# Recognition of a nucleotidyltransferase domain by an antibody Fv

An arginine on a surface loop marks this site, offering a binder both a positive charge and a long stem to pack against. It belongs to the target, a polymerase beta nucleotidyltransferase domain-containing protein from the Parcubacteria group. All structures were modelled, and effects on binding were judged from the computed interface rather than measured.

Target sequence: MTNPKYLDEIRRVVEKFDPARSNRYFLFGSAARKATFRDIDLGVMGNSQSRKKLSDLRDYFYDSRIPYKVDVVDFDEADSDFREHVIHDESLIWIR

Starting Fv: VH: QVQLVQSGAEVKKPGSSVKVSCKVSGGTFNNAVYNWVRQAPGQGLEWMGRITVVYGKANYAQKFQGRVTITADESTSTAYMELSSLRSEDTAVYYCAREETDTNDYIWGQGTMVTVSS VL: DIQMTQSPSSLSASVGDRVTITCQASQDIEYKLNWYQHKPGKAPNLLISDASSLQTGVPSRFSGSGSGTHFTFTISSLQPEDIATYYCQHLGFTKADTFGQGTKLEIK

In silico complex, binder last:
């Protein structure tokens, strides 16, 4: 994904959700690698015990003006093989 | 190139409802946001609401909350705005507008004149 | 909803004049403010996004500034083709995209 308009909107949602910058956020999957895609995969990692529930983040995207579905993935709870594949083997777009 | 074609002009009586359609061609309907804006004669632009199609989620200006319903039909690539309990003050041109993917600009429909008179 | 108070409501100026229009938001909206030009019979035309970003193809005599609650739109040297009504708009992320009431600009 290289569209700066929607990258900026995603950054705004993440800032609203986590103003303390307590976790890390990144795009992965087709939205990170391709100019055309259907969904946006957003990874979240850091300390899941100290952050707000990700259902709140999903609600912010539901209420947003972003025209793509944003799939929020908790990398702290994700399968270790999947996490290693994505972080090690994929190109990522770091949000902040 | 994306085009938005709105339904034709309507004359309505106070207390009735109007439903304006906005048919979209030349692009993907689903990955878009459609706004509704009106302009009464001699007045300014007034944002009424929007729909984010992939979520089916509408947001409304507080002034219209309870009177306006914005929907989208993916099967016909058509967005709709319905305004109920019409008053003479609702006489206006109603526009649908699609947010551009790569800019902050809108692609506007041609407008639909709605006249509310007794 | 955030209220956008635009002033003046109408303005008459001569070709070559510097024209200034202001917009005040009822709450801090950071830089999330657009300026539109609207001529009768045409679609509204976005001139400036995010308070100060000039859109492609828009003449450099148009400019915008401000942040927070107070915003300014300027035409440095008014041209005959600039006759229009001008609007500020707050770009609401999860809420209303409120327009100012407009400024009708005429040439003396």
């Amino acid at each position: 994904m290289t569209n700066p308009k929607y990258l900026d909107e995603i950054r705004r949602v993440v800032e609203k959700f986590d103003p303390a910058r307590s976790n890390r956020y990144f795009l992965f999957g087709s939205a990170a690698r391709k100019a055309t895609f259907r969904d946006i995969d957003l990874g979240v990692m850091g300390n899941s015990q100290s952050r707000k529930k990700l259902s709140d983040l999903r609600d912010y995207f539901y209420d947003s003006r972003i025209p793509y579905k944003v799939d929020v993935v908790d990398f702290d709870e994700a399968d270790s093989d999947f996490r290693e594949h994505v972080i090690h083997d994929e190109s990522l777009i770091w949000i902040r | 190139q994306v085009q938005l074609v709105q339904s034709g002009a309507e004359v309505k009586k106070p207390g009735s409802s109007v439903k304006v359609s906005c048919k979209v061609s030349g692009g993907t309907f689903n990955n878009a946001v459609y706004n509704w804006v009106r302009q009464a004669p001699g007045q300014g632009l007034e944002w009424m609401g929007r729909i984010t199609v992939v979520y089916g989620k509408a947001n409304y200006a507080q002034k219209f909350q309870g009177r306006v319903t914005i929907t989208a039909d993916e099967s016909t690539s058509t967005a709709y705005m319905e305004l109920s309990s019409l008053r003479s003050e609702d006489t206006a041109v109603y526009y649908c507008a699609r947010e551009e993917t790569d800019t902050n600009d809108y692609i506007w429909g041609q407008g639909t004149m709605v006249t509310v008179s007794s | 909803d955030i209220q956008m108070t635009q002033s003046p409501s109408s303005l008459s100026a001569s070709v070559g004049d510097r024209v200034t229009i202001t917009c005040q938001a009822s709450q801090d909206i950071e830089y999330k403010l657009n300026w539109y030009q609207h001529k009768p019979g045409k679609a509204p035309n976005l001139l400036i996004s995010d308070a100060s970003s000039l859109q492609t193809g828009v003449p450099s005599r148009f400019s915008g500034s401000g942040s927070g609650t107070h915003f300014t739109f300027t035409i440095s040297s008014l041209q005959p083709e600039d006759i229009a009504t001008y609007y500020c708009q707050h770009l609401g992320f999860t809420k209303a995209d409120t327009f100012g009431q407009g400024t009708k600009l005429e040439i003396k």

Numbering is sequential along each chain. Binder residues carry the prefix VH or VL, and unprefixed residues belong to the target. Each mutant was built on, and compared with, the reference, meaning the best design up to that point.

In the starting design, the arginine, R65, formed salt bridges with VH E99 and VL D97. CDR-H2 lay against the stretch from F61 to V70, CDR-H3 reached N3 and K5, and the VL loops met E9 and R12.

## VH N31L + VH D102L + VH N104Y

The triple substitution VH N31L + VH D102L + VH N104Y left predicted affinity essentially unchanged, and the reference was kept. In CDR-H1, VH L31 still packed on Y68 but lacked the asparagine's hydrogen bond to the P67 backbone. In CDR-H3, VH L102 traded a hydrogen bond to N3 for packing on P4, and VH Y104 settled against K5. Two nearby backbone hydrogen bonds also disappeared. The new packing may have roughly offset the lost polar contacts.

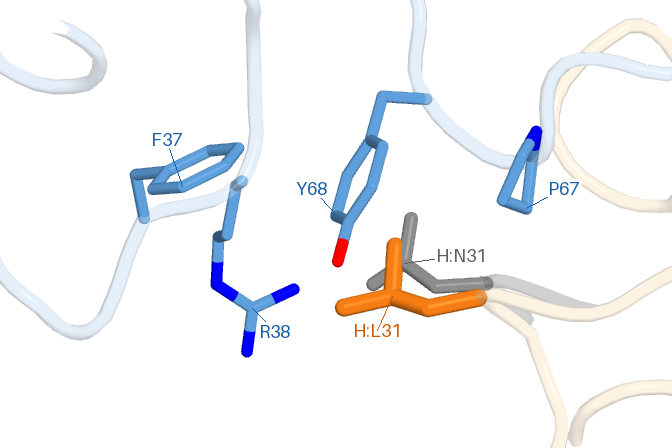
VH N31L beside F37, R38, P67 and Y68, with the old side chain in gray, the new one in orange and target residues in blue. Only one of the repeated predictions is pictured each time, with dashes for its possible hydrogen bonds; only those that persist from model to model count as bonds in the text.

## VH Y55V + VH K57L

VH Y55V + VH K57L, both in CDR-H2, caused a large predicted loss. VH Y55 had packed on F61, Y62 and K69 and hydrogen-bonded to the V70 backbone, while VH K57 had lain on Y62 and paired with D63. The mutant could not be placed reliably on the target. Valine lacks the ring and hydroxyl, and leucine the charge, so either change could have been responsible.

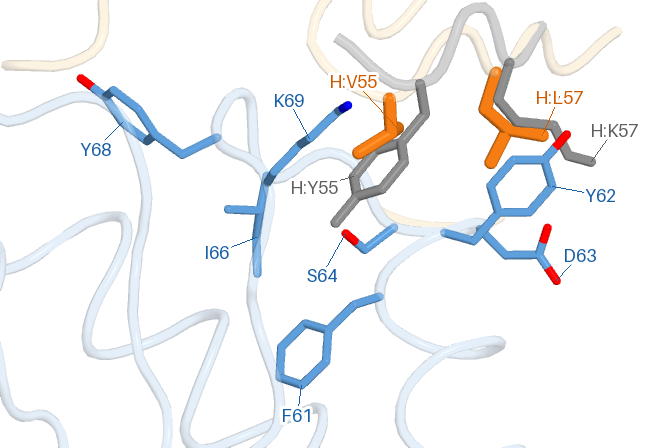
VH Y55V + VH K57L, overlaid on the earlier design's pose, near F61, Y62, D63 and K69.

## VH E99K + VL L91I

With VH E99K + VL L91I, the modelled interface deteriorated sharply. VH E99 in CDR-H3 had formed a salt bridge with R65, and VL L91 in CDR-L3 had packed against the same arginine. No dependable binding geometry emerged. Charge reversal beside R65 seemed the likelier cause, although the isoleucine was not tested alone.

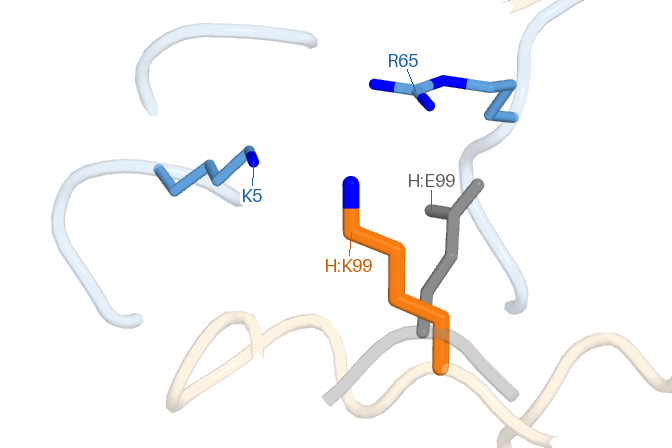
VH E99K near K5 and R65.

## VH V33I + VL T94S

The mutant VH V33I + VL T94S was a better predicted binder and became the reference. VH V33 in CDR-H1 had packed on R65, and isoleucine, one carbon larger, reached P67 as well. VL S94 in CDR-L3 only grazed D63, on which the threonine had rested, and VH T101 and VH D102 lost their hydrogen bonds to N3. The broader nonpolar contact plausibly outweighed these losses.

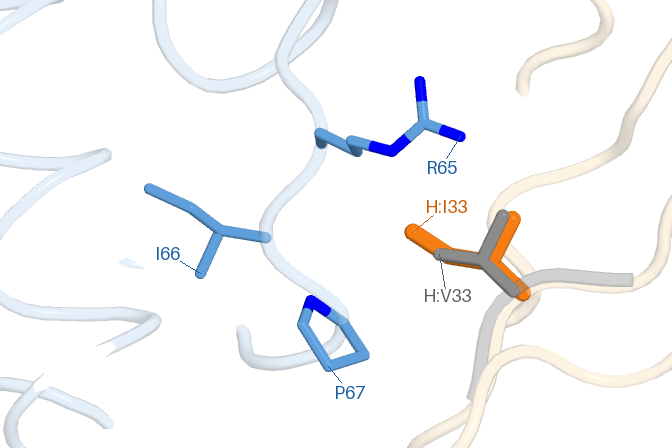
VH V33I beside R65, I66 and P67.

## VH A32Y + VH K57R

VH A32Y + VH K57R brought a predicted gain, and both substitutions were carried forward. The contacts offered little explanation. VH Y32 in CDR-H1 merely brushed P67, as alanine had, and VH R57 kept the lysine's packing on Y62 and salt bridge with D63. A flat guanidinium group may suit an aromatic ring and a carboxylate better, but the two changes were not separated.

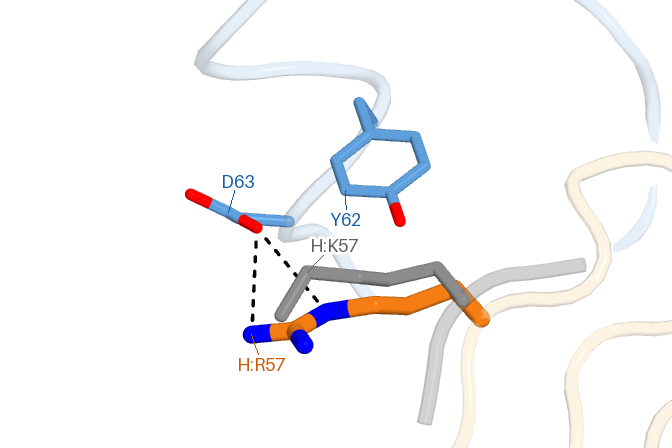
VH K57R beside Y62 and D63.

## VH Y106D + VL L91E + VL F93L

Predicted affinity increased with VH Y106D + VL L91E + VL F93L, making this mutant the reference. VL E91 replaced nonpolar packing on R65 with a salt bridge, the third to that arginine. VL L93 stayed on R12 but gave up the phenylalanine's contact with E9. In CDR-H3, VH Y106 had only skimmed R65, and the aspartate made no consistent contact. Elsewhere, VH R50 packed on R65 and VH T101 regained its backbone hydrogen bond to N3. The added charge pair was a reasonable, though unproven, source of the gain.

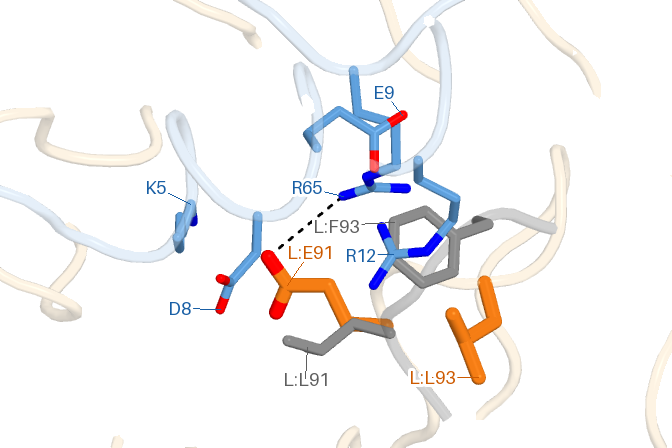
VL F93L + VL L91E with K5, D8, E9, R12 and R65.

## VH Y55V + VH N104Y + VL K32Y

VH Y55V + VH N104Y + VL K32Y made a far poorer predicted binder. VH N104 had been marginal to N3 and K5, and VL K32 in CDR-L1 had sat near the like-charged R12. The model found no convincing pose, so any benefit from removing that repulsion was hidden. VH N104Y had been tolerated in an earlier combination, whereas both mutants carrying VH Y55V had fared badly, which pointed to loss of the tyrosine.

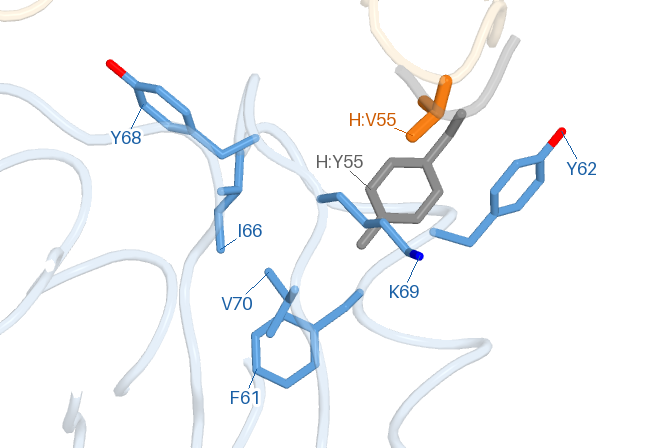
VH Y55V among F61, Y62, K69 and V70.

## VH Y32F + VH Y55F + VL D97Y

The combination VH Y32F + VH Y55F + VL D97Y was expected to hurt severely. Its position on the target was uncertain. VH Y32 had made little contact, but phenylalanine at VH 55 lacked the hydroxyl needed to bond to V70, and tyrosine at VL 97 in CDR-L3 could not form a salt bridge with R65. This result could not distinguish between those two polar losses.

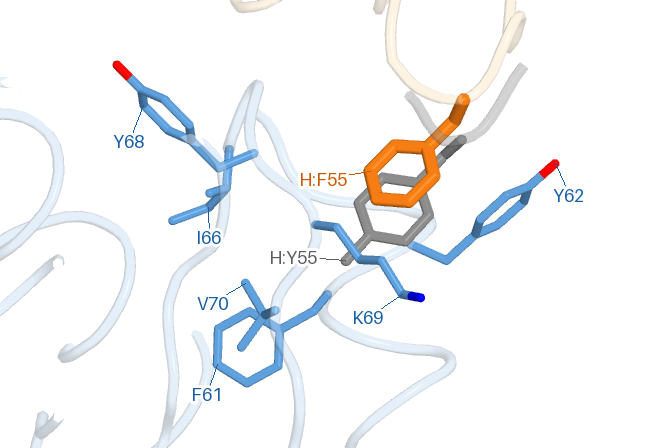
VH Y55F among F61, Y62, K69 and V70.

## VH E99D + VL L93I + VL D97T

A large predicted loss followed VH E99D + VL L93I + VL D97T. The shorter VH D99 still paired with R65, but VL T97 made no lasting contact and VL I93 largely withdrew from R12. VH D102 gained packing on N3, while VH T101 lost it on Y68. As in the previous mutant, removal of the VL 97 carboxylate was a likely contributor.

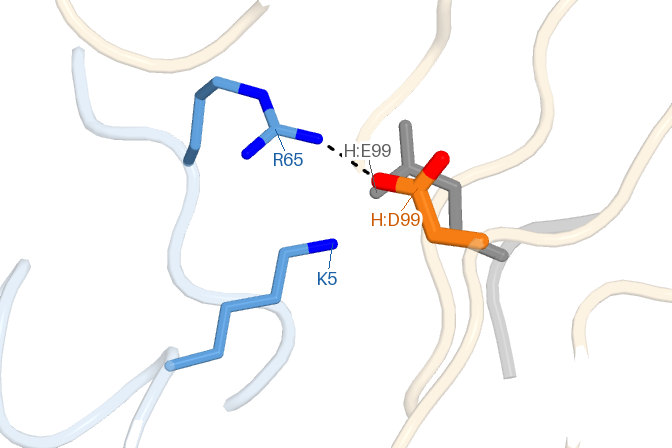
VH E99D near K5 and R65.

## VH T101Y + VL G92S

The modelled interface deteriorated greatly with VH T101Y + VL G92S. VH T101 in CDR-H3 had packed on Y6 and Y68 and hydrogen-bonded to both N3 and Y68. Tyrosine kept the Y6 contact and made a backbone hydrogen bond with K5, but lost the rest. VL S92 in CDR-L3 gained a backbone hydrogen bond to R65, and VH R57 added packing on D63. These additions apparently could not replace the threonine's fit, although losing the flexible glycine may also have mattered.

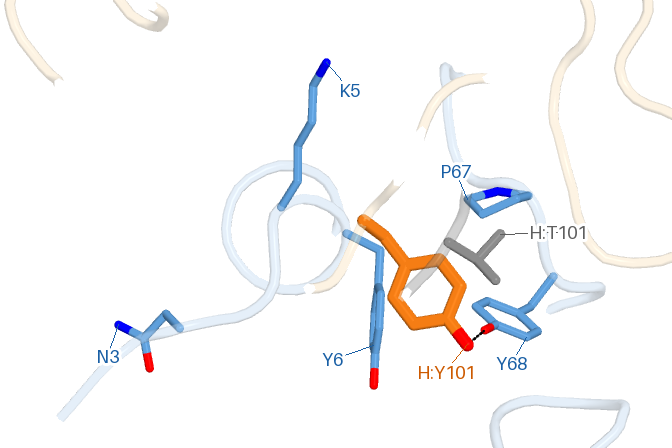
VH T101Y among N3, K5, Y6, P67 and Y68.

## VH Y32S + VH T103I

Predicted affinity decreased with VH Y32S + VH T103I. VH S32, like the tyrosine, hardly met P67, and VH I103 lost the threonine's faint contact with N3. Such peripheral contacts explained little. VH T101 no longer packed on Y68, suggesting an indirect effect on loop shape.

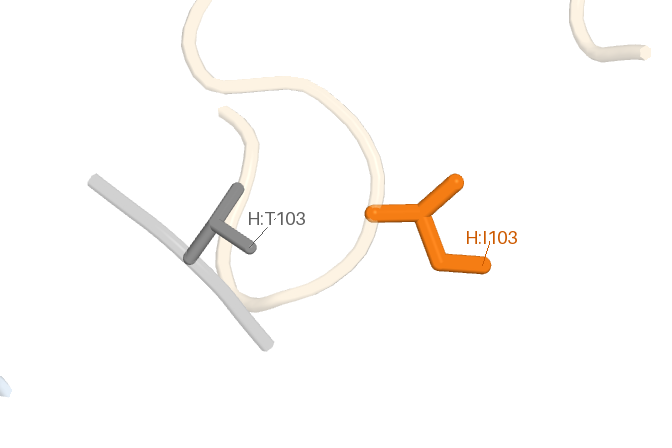
VH T103I, with the old binder overlaid on the new pose and no target residue near enough to be drawn.

## VH R57A + VL E91D

VH R57A + VL E91D was a much poorer predicted binder. VH A57 still touched Y62 but could not pair with D63, whereas VL D91 preserved the salt bridge with R65. The missing CDR-H2 charge was the more evident cause, though the shorter acid may have fitted less well.

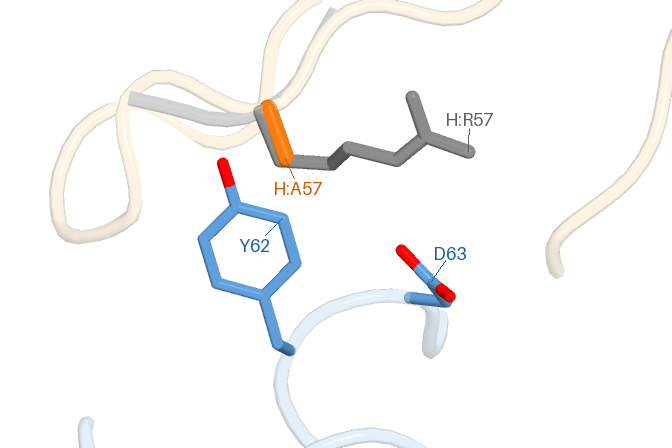
VH R57A beside Y62 and D63.

## VH R50S + VH D102A

Replacing two charged residues, in VH R50S + VH D102A, produced a steep predicted loss. VH R50 in CDR-H2 had packed on R65 despite their like charges, and serine scarcely reached it. VH A102 packed on N3 and VL G92 gained a backbone hydrogen bond to R65, but VH T101 lost its N3 bond and its packing on Y6 and Y68. Any relief of repulsion seemed to be outweighed by lost packing and a disturbed CDR-H3.

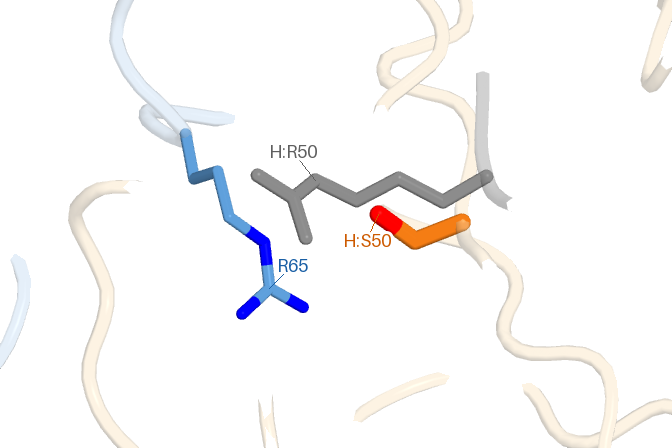
VH R50S beside R65.

## VH R57K + VH E99D

The conservative pair VH R57K + VH E99D was expected to hurt. Both salt bridges survived, to D63 and R65 respectively. VH N35 gained a hydrogen bond to R65, VH E100 a salt bridge with K5, and VH D102 packing on N3. However, VH T101 lost its N3 bond and its packing on Y68, so the shorter side chains may have shifted the fit. The loss was milder than when VH E99D had accompanied VL L93I + VL D97T, implicating those VL substitutions in the earlier result.

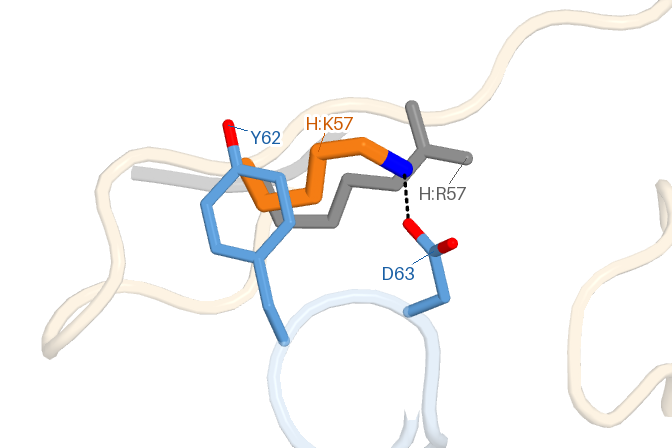
VH R57K beside Y62 and D63.

## VH Y32A + VH V54T + VL E91S

With VH Y32A + VH V54T + VL E91S, predicted affinity decreased sharply. VH A32 remained peripheral to P67. VH T54 in CDR-H2 exchanged the valine's packing on Y68 for contact with K69 and a hydrogen bond to the P67 backbone. VL S91 offered R65 a neutral hydrogen bond in place of a salt bridge. Weaker charge pairing and lost packing on Y68 could both have contributed.

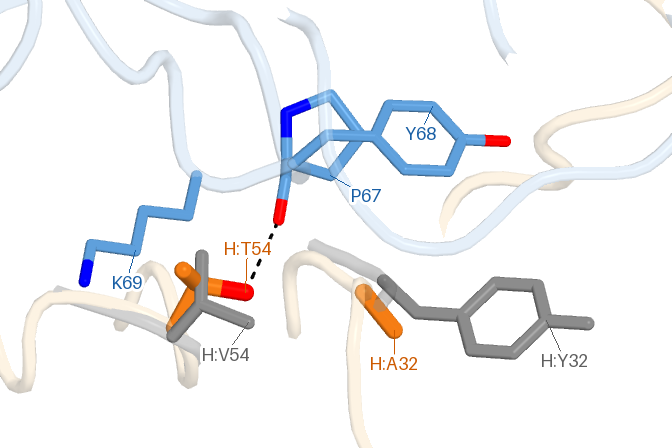
VH V54T + VH Y32A near P67, Y68 and K69.

## What the target wants from a binder

The best design carried VH A32Y + VH V33I + VH K57R + VH Y106D + VL L91E + VL F93L + VL T94S. It was a far better predicted binder than the starting Fv, and its interface was modelled with confidence.

Final Fv: VH: QVQLVQSGAEVKKPGSSVKVSCKVSGGTFNNYIYNWVRQAPGQGLEWMGRITVVYGRANYAQKFQGRVTITADESTSTAYMELSSLRSEDTAVYYCAREETDTNDDIWGQGTMVTVSS VL: DIQMTQSPSSLSASVGDRVTITCQASQDIEYKLNWYQHKPGKAPNLLISDASSLQTGVPSRFSGSGSGTHFTFTISSLQPEDIATYYCQHEGLSKADTFGQGTKLEIK

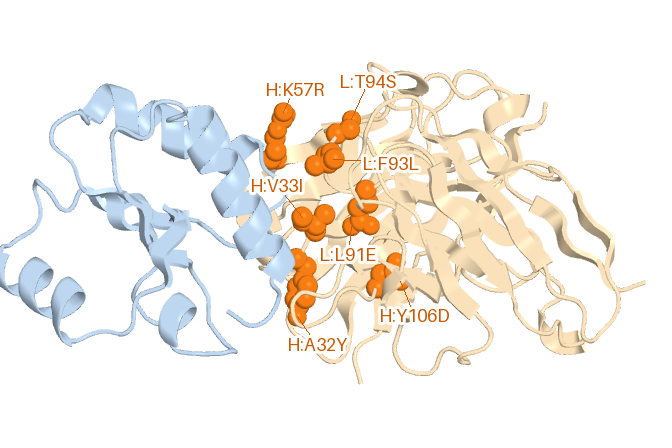
The final complex, with the target in pale blue, the binder in pale orange and side chains that differ from the start as orange spheres.

Because substitutions came in groups, preferences at single positions were inferred. The predictions favored surrounding R65 with carboxylates from VH E99, VL E91 and VL D97, with packing from VH I33 and VH R50. D63 was best served by positive charge, from VH R57 and VL K95. The patch formed by F61, Y62, K69 and V70 suited a tyrosine at VH 55, and Y6 and Y68 suited a compact, hydrogen-bonding threonine at VH 101.

The predictions disfavored neutralizing, reversing or shortening the acids around R65, replacing VH Y55, trimming VH R50 or VH R57, and enlarging VH T101. New hydrogen bonds did not compensate in mutants that gave up these central contacts.